The target is a DUF3253 domain-containing protein from leotiomyceta, possibly a single domain of it: MEEPRDILYSHLSNLLNTREYPKTICPSEVARALSRSDLDLLHAESWRDTMPSIRELVWAMRDAGEVEILQKGEVLENDVGLEQIKGPIRARKTQP

The starting binder is a nanobody (VHH): EVQLVESGGGLVQAGGSLRLSCAASGSISSIYVMGWYRQAPGKQRVVVASITRDGRINYSNSVKGRFTISRDNAKNTVYLQMNSLKPEDTAVYYCWLADYNVRNYWGQGTQVTVSS

The site comprises helical target residues (L8, Y9, S53, E56, L57, A60 to A64, E83, Q84) and loop residues (E3 to D6, G65, E66, D79), mixing acidic and hydrophobic side chains. Numbering is sequential along each chain and follows no antibody scheme. All structures and binding outcomes here are predictions, with no measurement behind them.

Each round mutates the current lead, which is replaced only by a variant that ranks better. The first lead is the starting nanobody, which cannot be placed reliably on the target.

## Round 1: D99I

D99I, in CDR3, ranks worse than the start. A hydrophobic side chain replaces an acid, but neither version docks convincingly, so contacts cannot explain the difference.

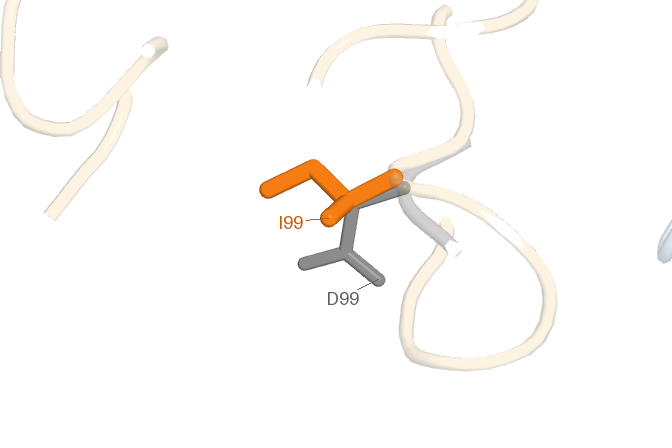
D99I, with the old binder overlaid on the new pose and no target residue near enough to draw; close-ups show old side chains in gray, new ones in orange and target residues in blue. Throughout, dashed lines are the polar contacts of just the one model drawn; the discussion ignores those that don't recur across predictions.

## Round 2: S50Y

The CDR2 mutation S50Y is expected to hurt binding. A large aromatic ring takes the place of a small serine, and the binder's position stays uncertain.

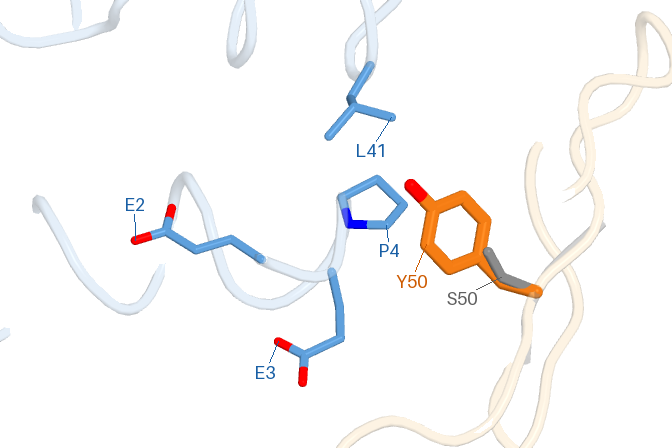
S50Y, with the old binder overlaid on the new pose, near target E2, E3, P4 and L41.

## Round 3: V102L

With V102L in CDR3, predicted affinity is lower. Leucine lengthens the hydrophobic side chain, but no dependable pose emerges to show why that is unfavorable.

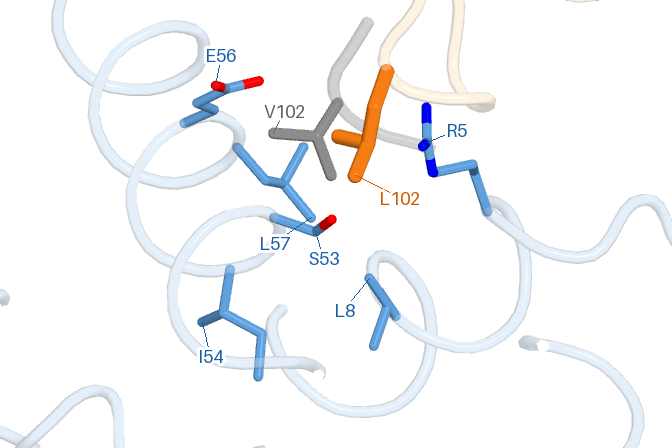
V102L with target R5, L8, S53, I54, E56 and L57.

## Round 4: Y32W+V33I

Y32W+V33I is predicted to bind more weakly. Both CDR1 residues grow, the docking remains unresolved, and their effects cannot be separated.

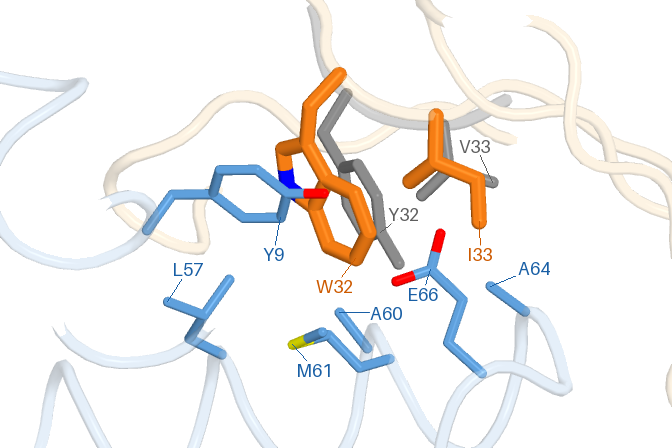
Y32W+V33I with target Y9, L57, A60, M61, A64 and E66.

## Round 5: R56K

R56K, in CDR2, is predicted to bind better and becomes the current lead. The binder now has a credible pose, with K56 resting against target G65 and E66. Lysine keeps the positive charge beside an acidic residue, and its slimmer tip may suit this loop better than arginine's broad guanidinium.

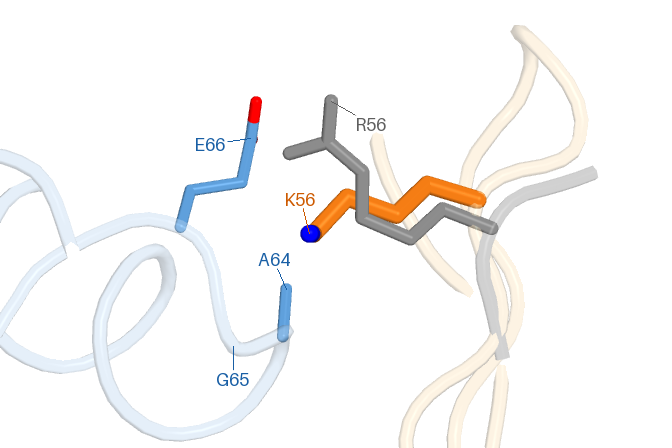
R56K with target A64, G65 and E66.

## Round 6: S50E

S50E ranks far worse. In the current lead, this CDR2 serine hydrogen-bonds to the backbone of target D63; with glutamate, the pose becomes unreliable. Since tyrosine also fared poorly, the position probably needs a small residue, and a negative charge near D63 may add repulsion.

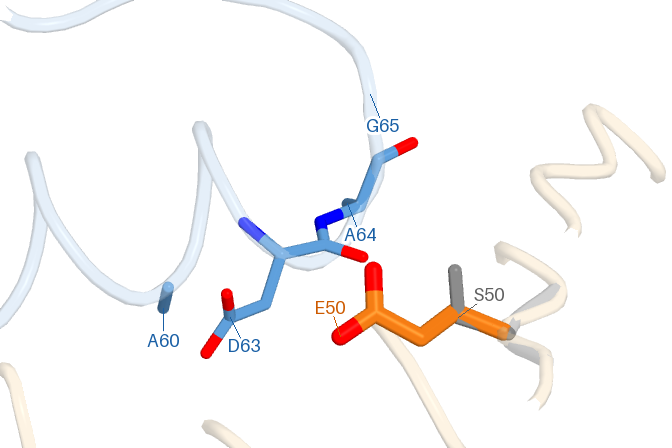
S50E, overlaid on the earlier design's pose, with target A60, D63, A64 and G65.

## Round 7: Y32H

Y32H, in CDR1, is predicted to bind much more weakly. Binder Y32 lies against target Y9, A60, M61, A64 and E66 and hydrogen-bonds to E66. The histidine variant has no settled placement, perhaps because its smaller, more polar ring cannot both cover this patch and reach the acid.

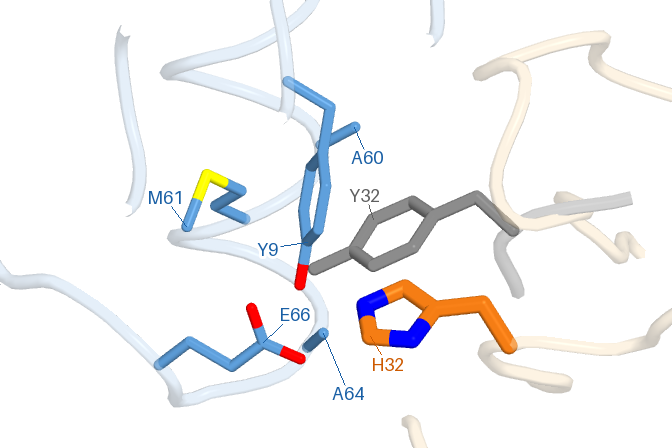
Y32H with target Y9, A60, M61, A64 and E66.

## Round 8: N101F+N104D

Predicted affinity is far lower for the CDR3 pair N101F+N104D. Binder N101 had hydrogen-bonded to target E3, and N104 had grazed target E56; the variant no longer docks reliably. Phenylalanine cannot make that side-chain bond and aspartate brings like charges together, so either could be responsible.

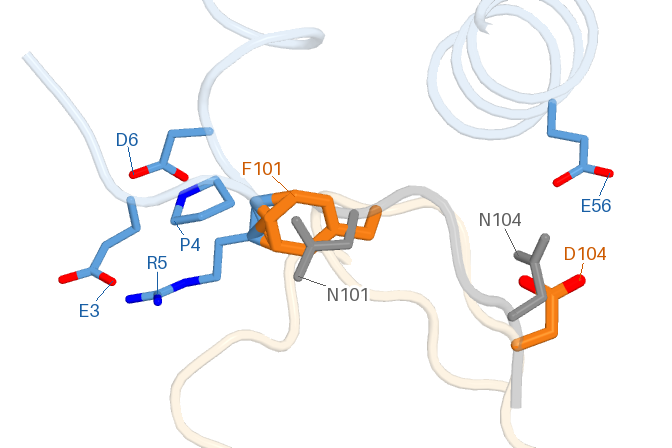
N101F+N104D with target E3, P4, R5, D6 and E56.

## Round 9: S30N+R53F

S30N+R53F is predicted to bind more tightly, and both mutations enter the current lead. In CDR1, N30 leans on target R5, which serine only brushed. Binder position 53, in CDR2, makes no lasting contact as either arginine or phenylalanine. The visible change is at N30, but that does not establish it as the cause.

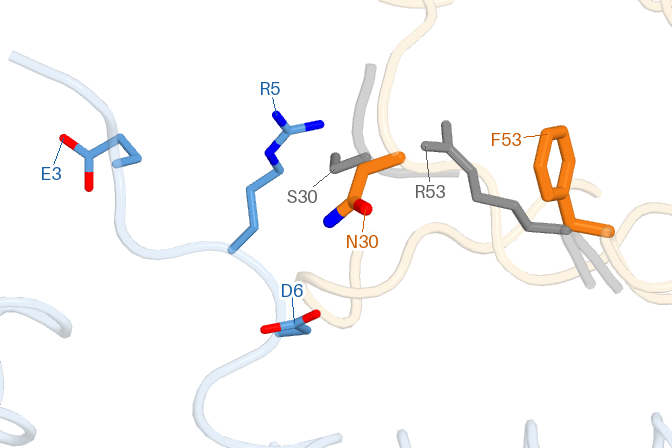
S30N+R53F with target E3, R5 and D6.

## Round 10: Y32L

Y32L is expected to hurt binding severely. The CDR1 tyrosine's contacts with target Y9, M61, A64 and E66 give way to an uncertain pose. Leucine is hydrophobic but has neither a flat ring nor a hydroxyl for E66, suggesting that hydrophobicity alone is insufficient.

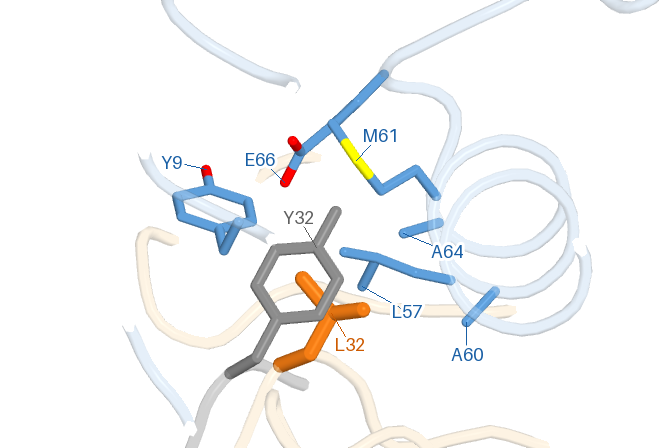
Y32L with target Y9, L57, A60, M61, A64 and E66.

## Round 11: Y32I

Y32I ranks far worse than the current lead. The tyrosine's packing and its bond to target E66 are again at stake, and the binder cannot be placed with confidence. Branching nearer the backbone appears to be no remedy for the missing ring and hydroxyl.

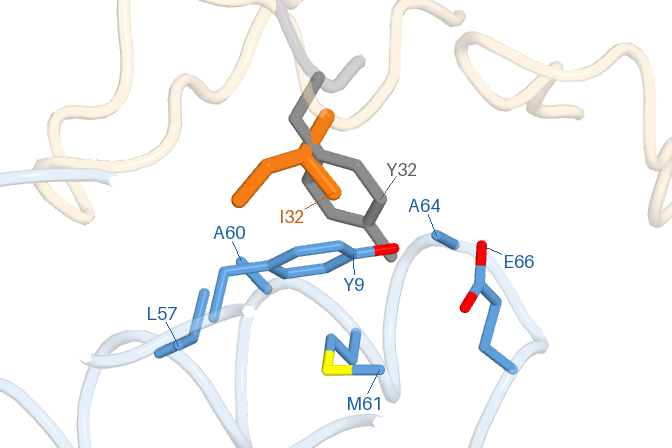
Y32I with target Y9, L57, A60, M61, A64 and E66.

## Round 12: I28T+N30S

I28T+N30S, in CDR1, leaves predicted affinity about the same and is not retained. Position 28 has no persistent contact either way. Restoring serine at 30 gives up the contact with target R5, while binder K56 gains one with target E66. The N30 contact thus seems dispensable, although the other changes could mask its loss.

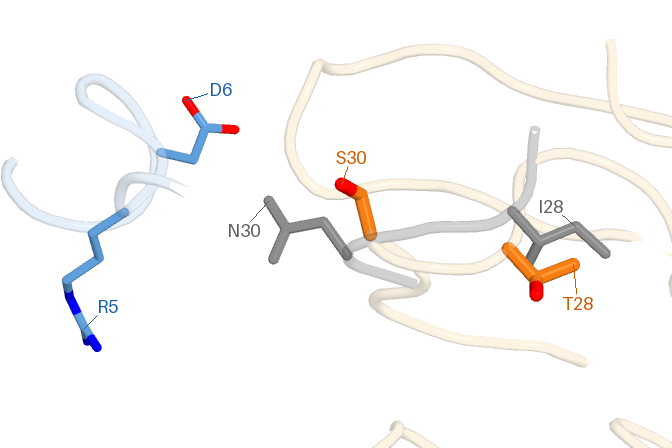
I28T+N30S with target R5 and D6.

## Round 13: Y100G

The CDR3 mutation Y100G ranks about level with the current lead, which stays. Tyrosine lay against target D6 and Y9, whereas glycine hydrogen-bonds to D6 through its backbone. Binder F53 also gains contacts with target M1, E3 and P4. These new interactions may offset the missing ring.

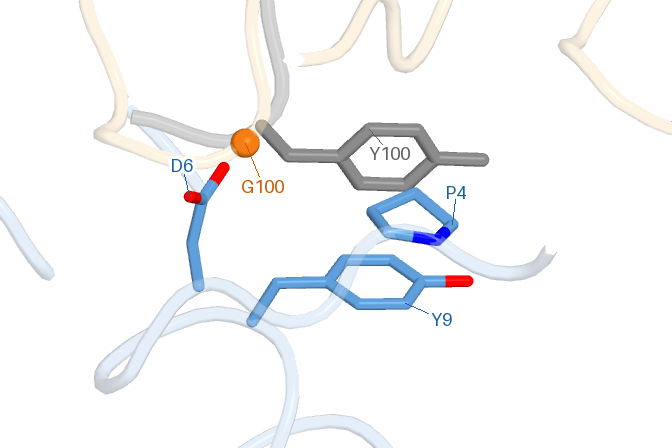
Y100G with target P4, D6 and Y9.

## Round 14: Y32S+T52S

Y32S+T52S is predicted to bind far worse, and no reliable pose survives. Serine keeps a hydroxyl at CDR1 position 32 but is probably too short to reach target E66 or cover Y9, M61 and A64. In CDR2, T52 only skimmed target A64. Earlier rounds make Y32S the likelier cause, though this pair cannot prove it.

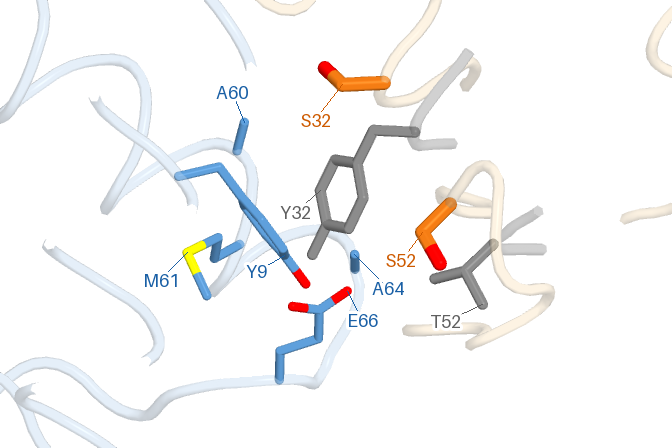
Y32S+T52S with target Y9, A60, M61, A64 and E66.

## Round 15: K56R

K56R, a reversion in CDR2, lowers predicted affinity. Lysine's hydrogen bond to the backbone of target G65 is exchanged for an arginine salt bridge with target E66. Together with round 5, this suggests that lysine's fit against the loop matters more than forming an ion pair.

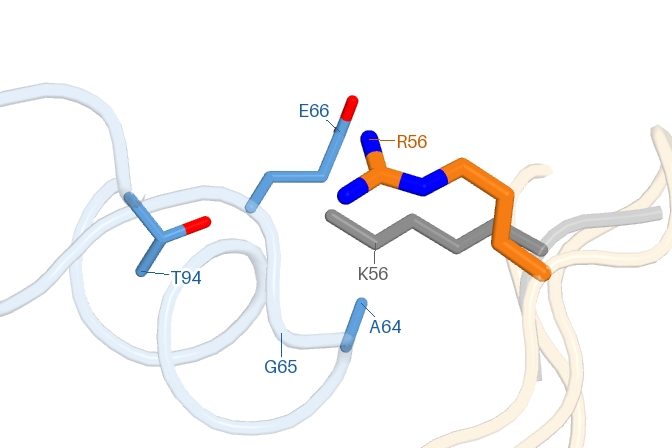
K56R with target A64, G65, E66 and T94.

## Round 16: N104Y

N104Y, in CDR3, is predicted to bind worse. Where asparagine just reached target E56, tyrosine sits against target A60 and hydrogen-bonds to its backbone. Binder W96, however, loses its own contact with A60, so the new ring may displace a more useful interaction.

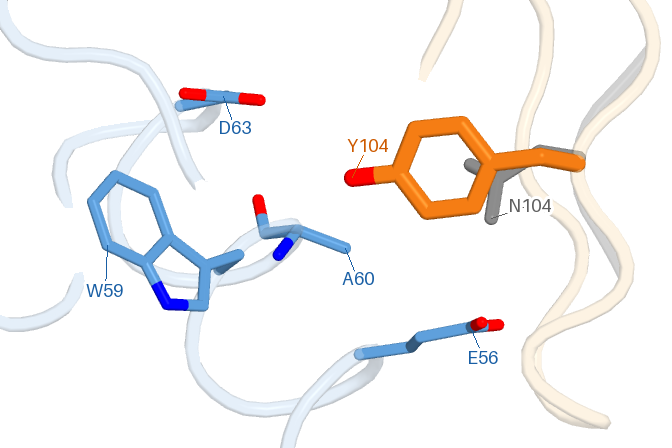
N104Y with target E56, W59, A60 and D63.

## Round 17: V102I

V102I is expected to hurt binding. This CDR3 valine contacts target E56 and L57; isoleucine keeps those contacts and extends to L8 and S53. The wider footprint does not explain the decline, but leucine also ranked worse here, so room may be limited.

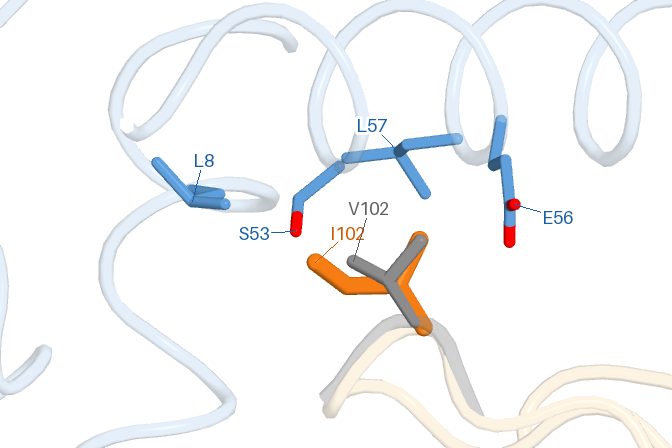
V102I with target L8, S53, E56 and L57.

## Round 18: W96L+N101V

For W96L+N101V, both in CDR3, predicted affinity is much lower. Binder W96 had covered target A60 and D63, and N101 had lain against target R5; the variant's docking is uncertain. Losing either the broad indole or the polar amide could account for this.

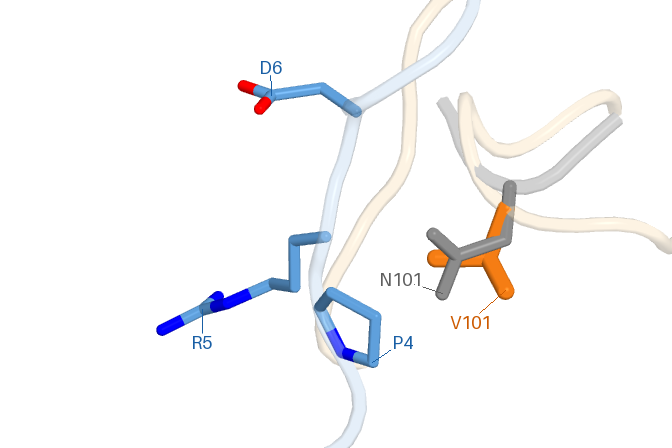
N101V, overlaid on the earlier design's pose, with target P4, R5 and D6.

## Round 19: A98F

A98F, in CDR3, is predicted to bind far more tightly and becomes the current lead. Alanine made no consistent contact, whereas phenylalanine lies across target E56, L57 and A60, plausibly filling vacant space over the helix. Binder V102 loses its contact with E56, but N104 now hydrogen-bonds to that residue, and binder K56 gains contact with target E66.

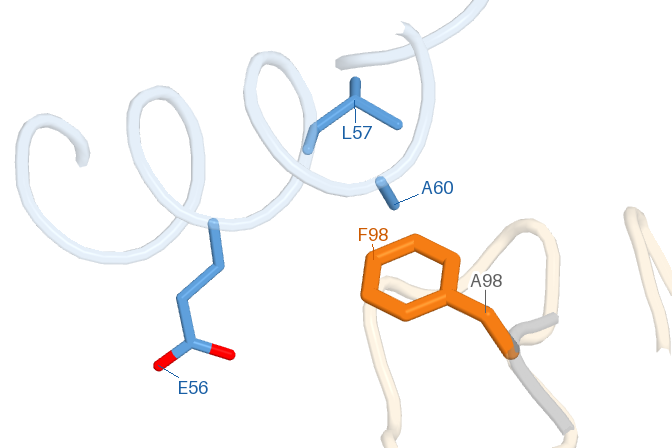
A98F with target E56, L57 and A60.

The best design overall carries S30N+R53F+R56K+A98F, ranks far better than the start and has a confidently predicted interface: EVQLVESGGGLVQAGGSLRLSCAASGSISNIYVMGWYRQAPGKQRVVVASITFDGKINYSNSVKGRFTISRDNAKNTVYLQMNSLKPEDTAVYYCWLFDYNVRNYWGQGTQVTVSS

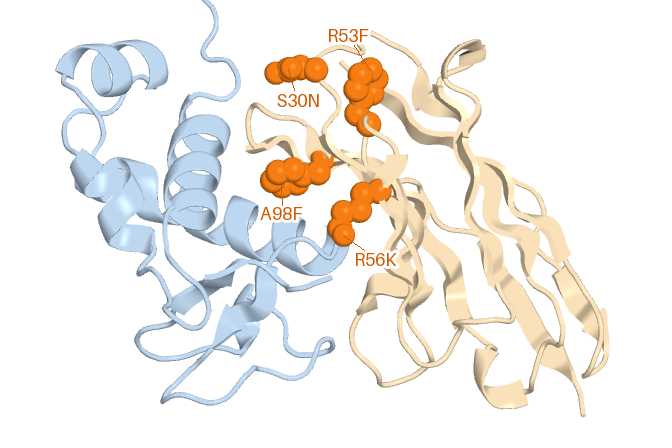
The final complex, with the target in pale blue, the binder in pale orange and side chains that differ from the start as orange spheres.

## What the target asks of a binder

The predictions favor aromatic side chains over the target helix spanning E56 to A64. Binder Y32 covers target Y9, M61 and A64 while bonding to E66, F98 covers E56, L57 and A60, and W96 meets A60 and D63. Beside them, a compact V102 fits against target L8, S53 and L57.

Polar groups hold the edges. Binder S50 and N58 bond to the backbone of target D63, framework Y37 also bonds to D63, and K56 lies along target G65 and E66. In CDR3, N101 bonds to the backbone of target P4 and D6, R103 forms a salt bridge with E3, and N104 bonds to E56. Binder V33, V46 and V47 add packing against target A64, D79 and D63, respectively. Several of these residues were never varied alone, so their roles are inferred from the model, while the ring of binder Y100 appears replaceable.

The predictions argue against replacing binder Y32, placing bulk or negative charge at 50, using arginine at 56, enlarging V102 or introducing tyrosine at 104. Paired mutations also counsel caution at W96 and N101. Added bulk is most clearly favored at position 98, where it reaches the helix from a spot that previously had no steady contact.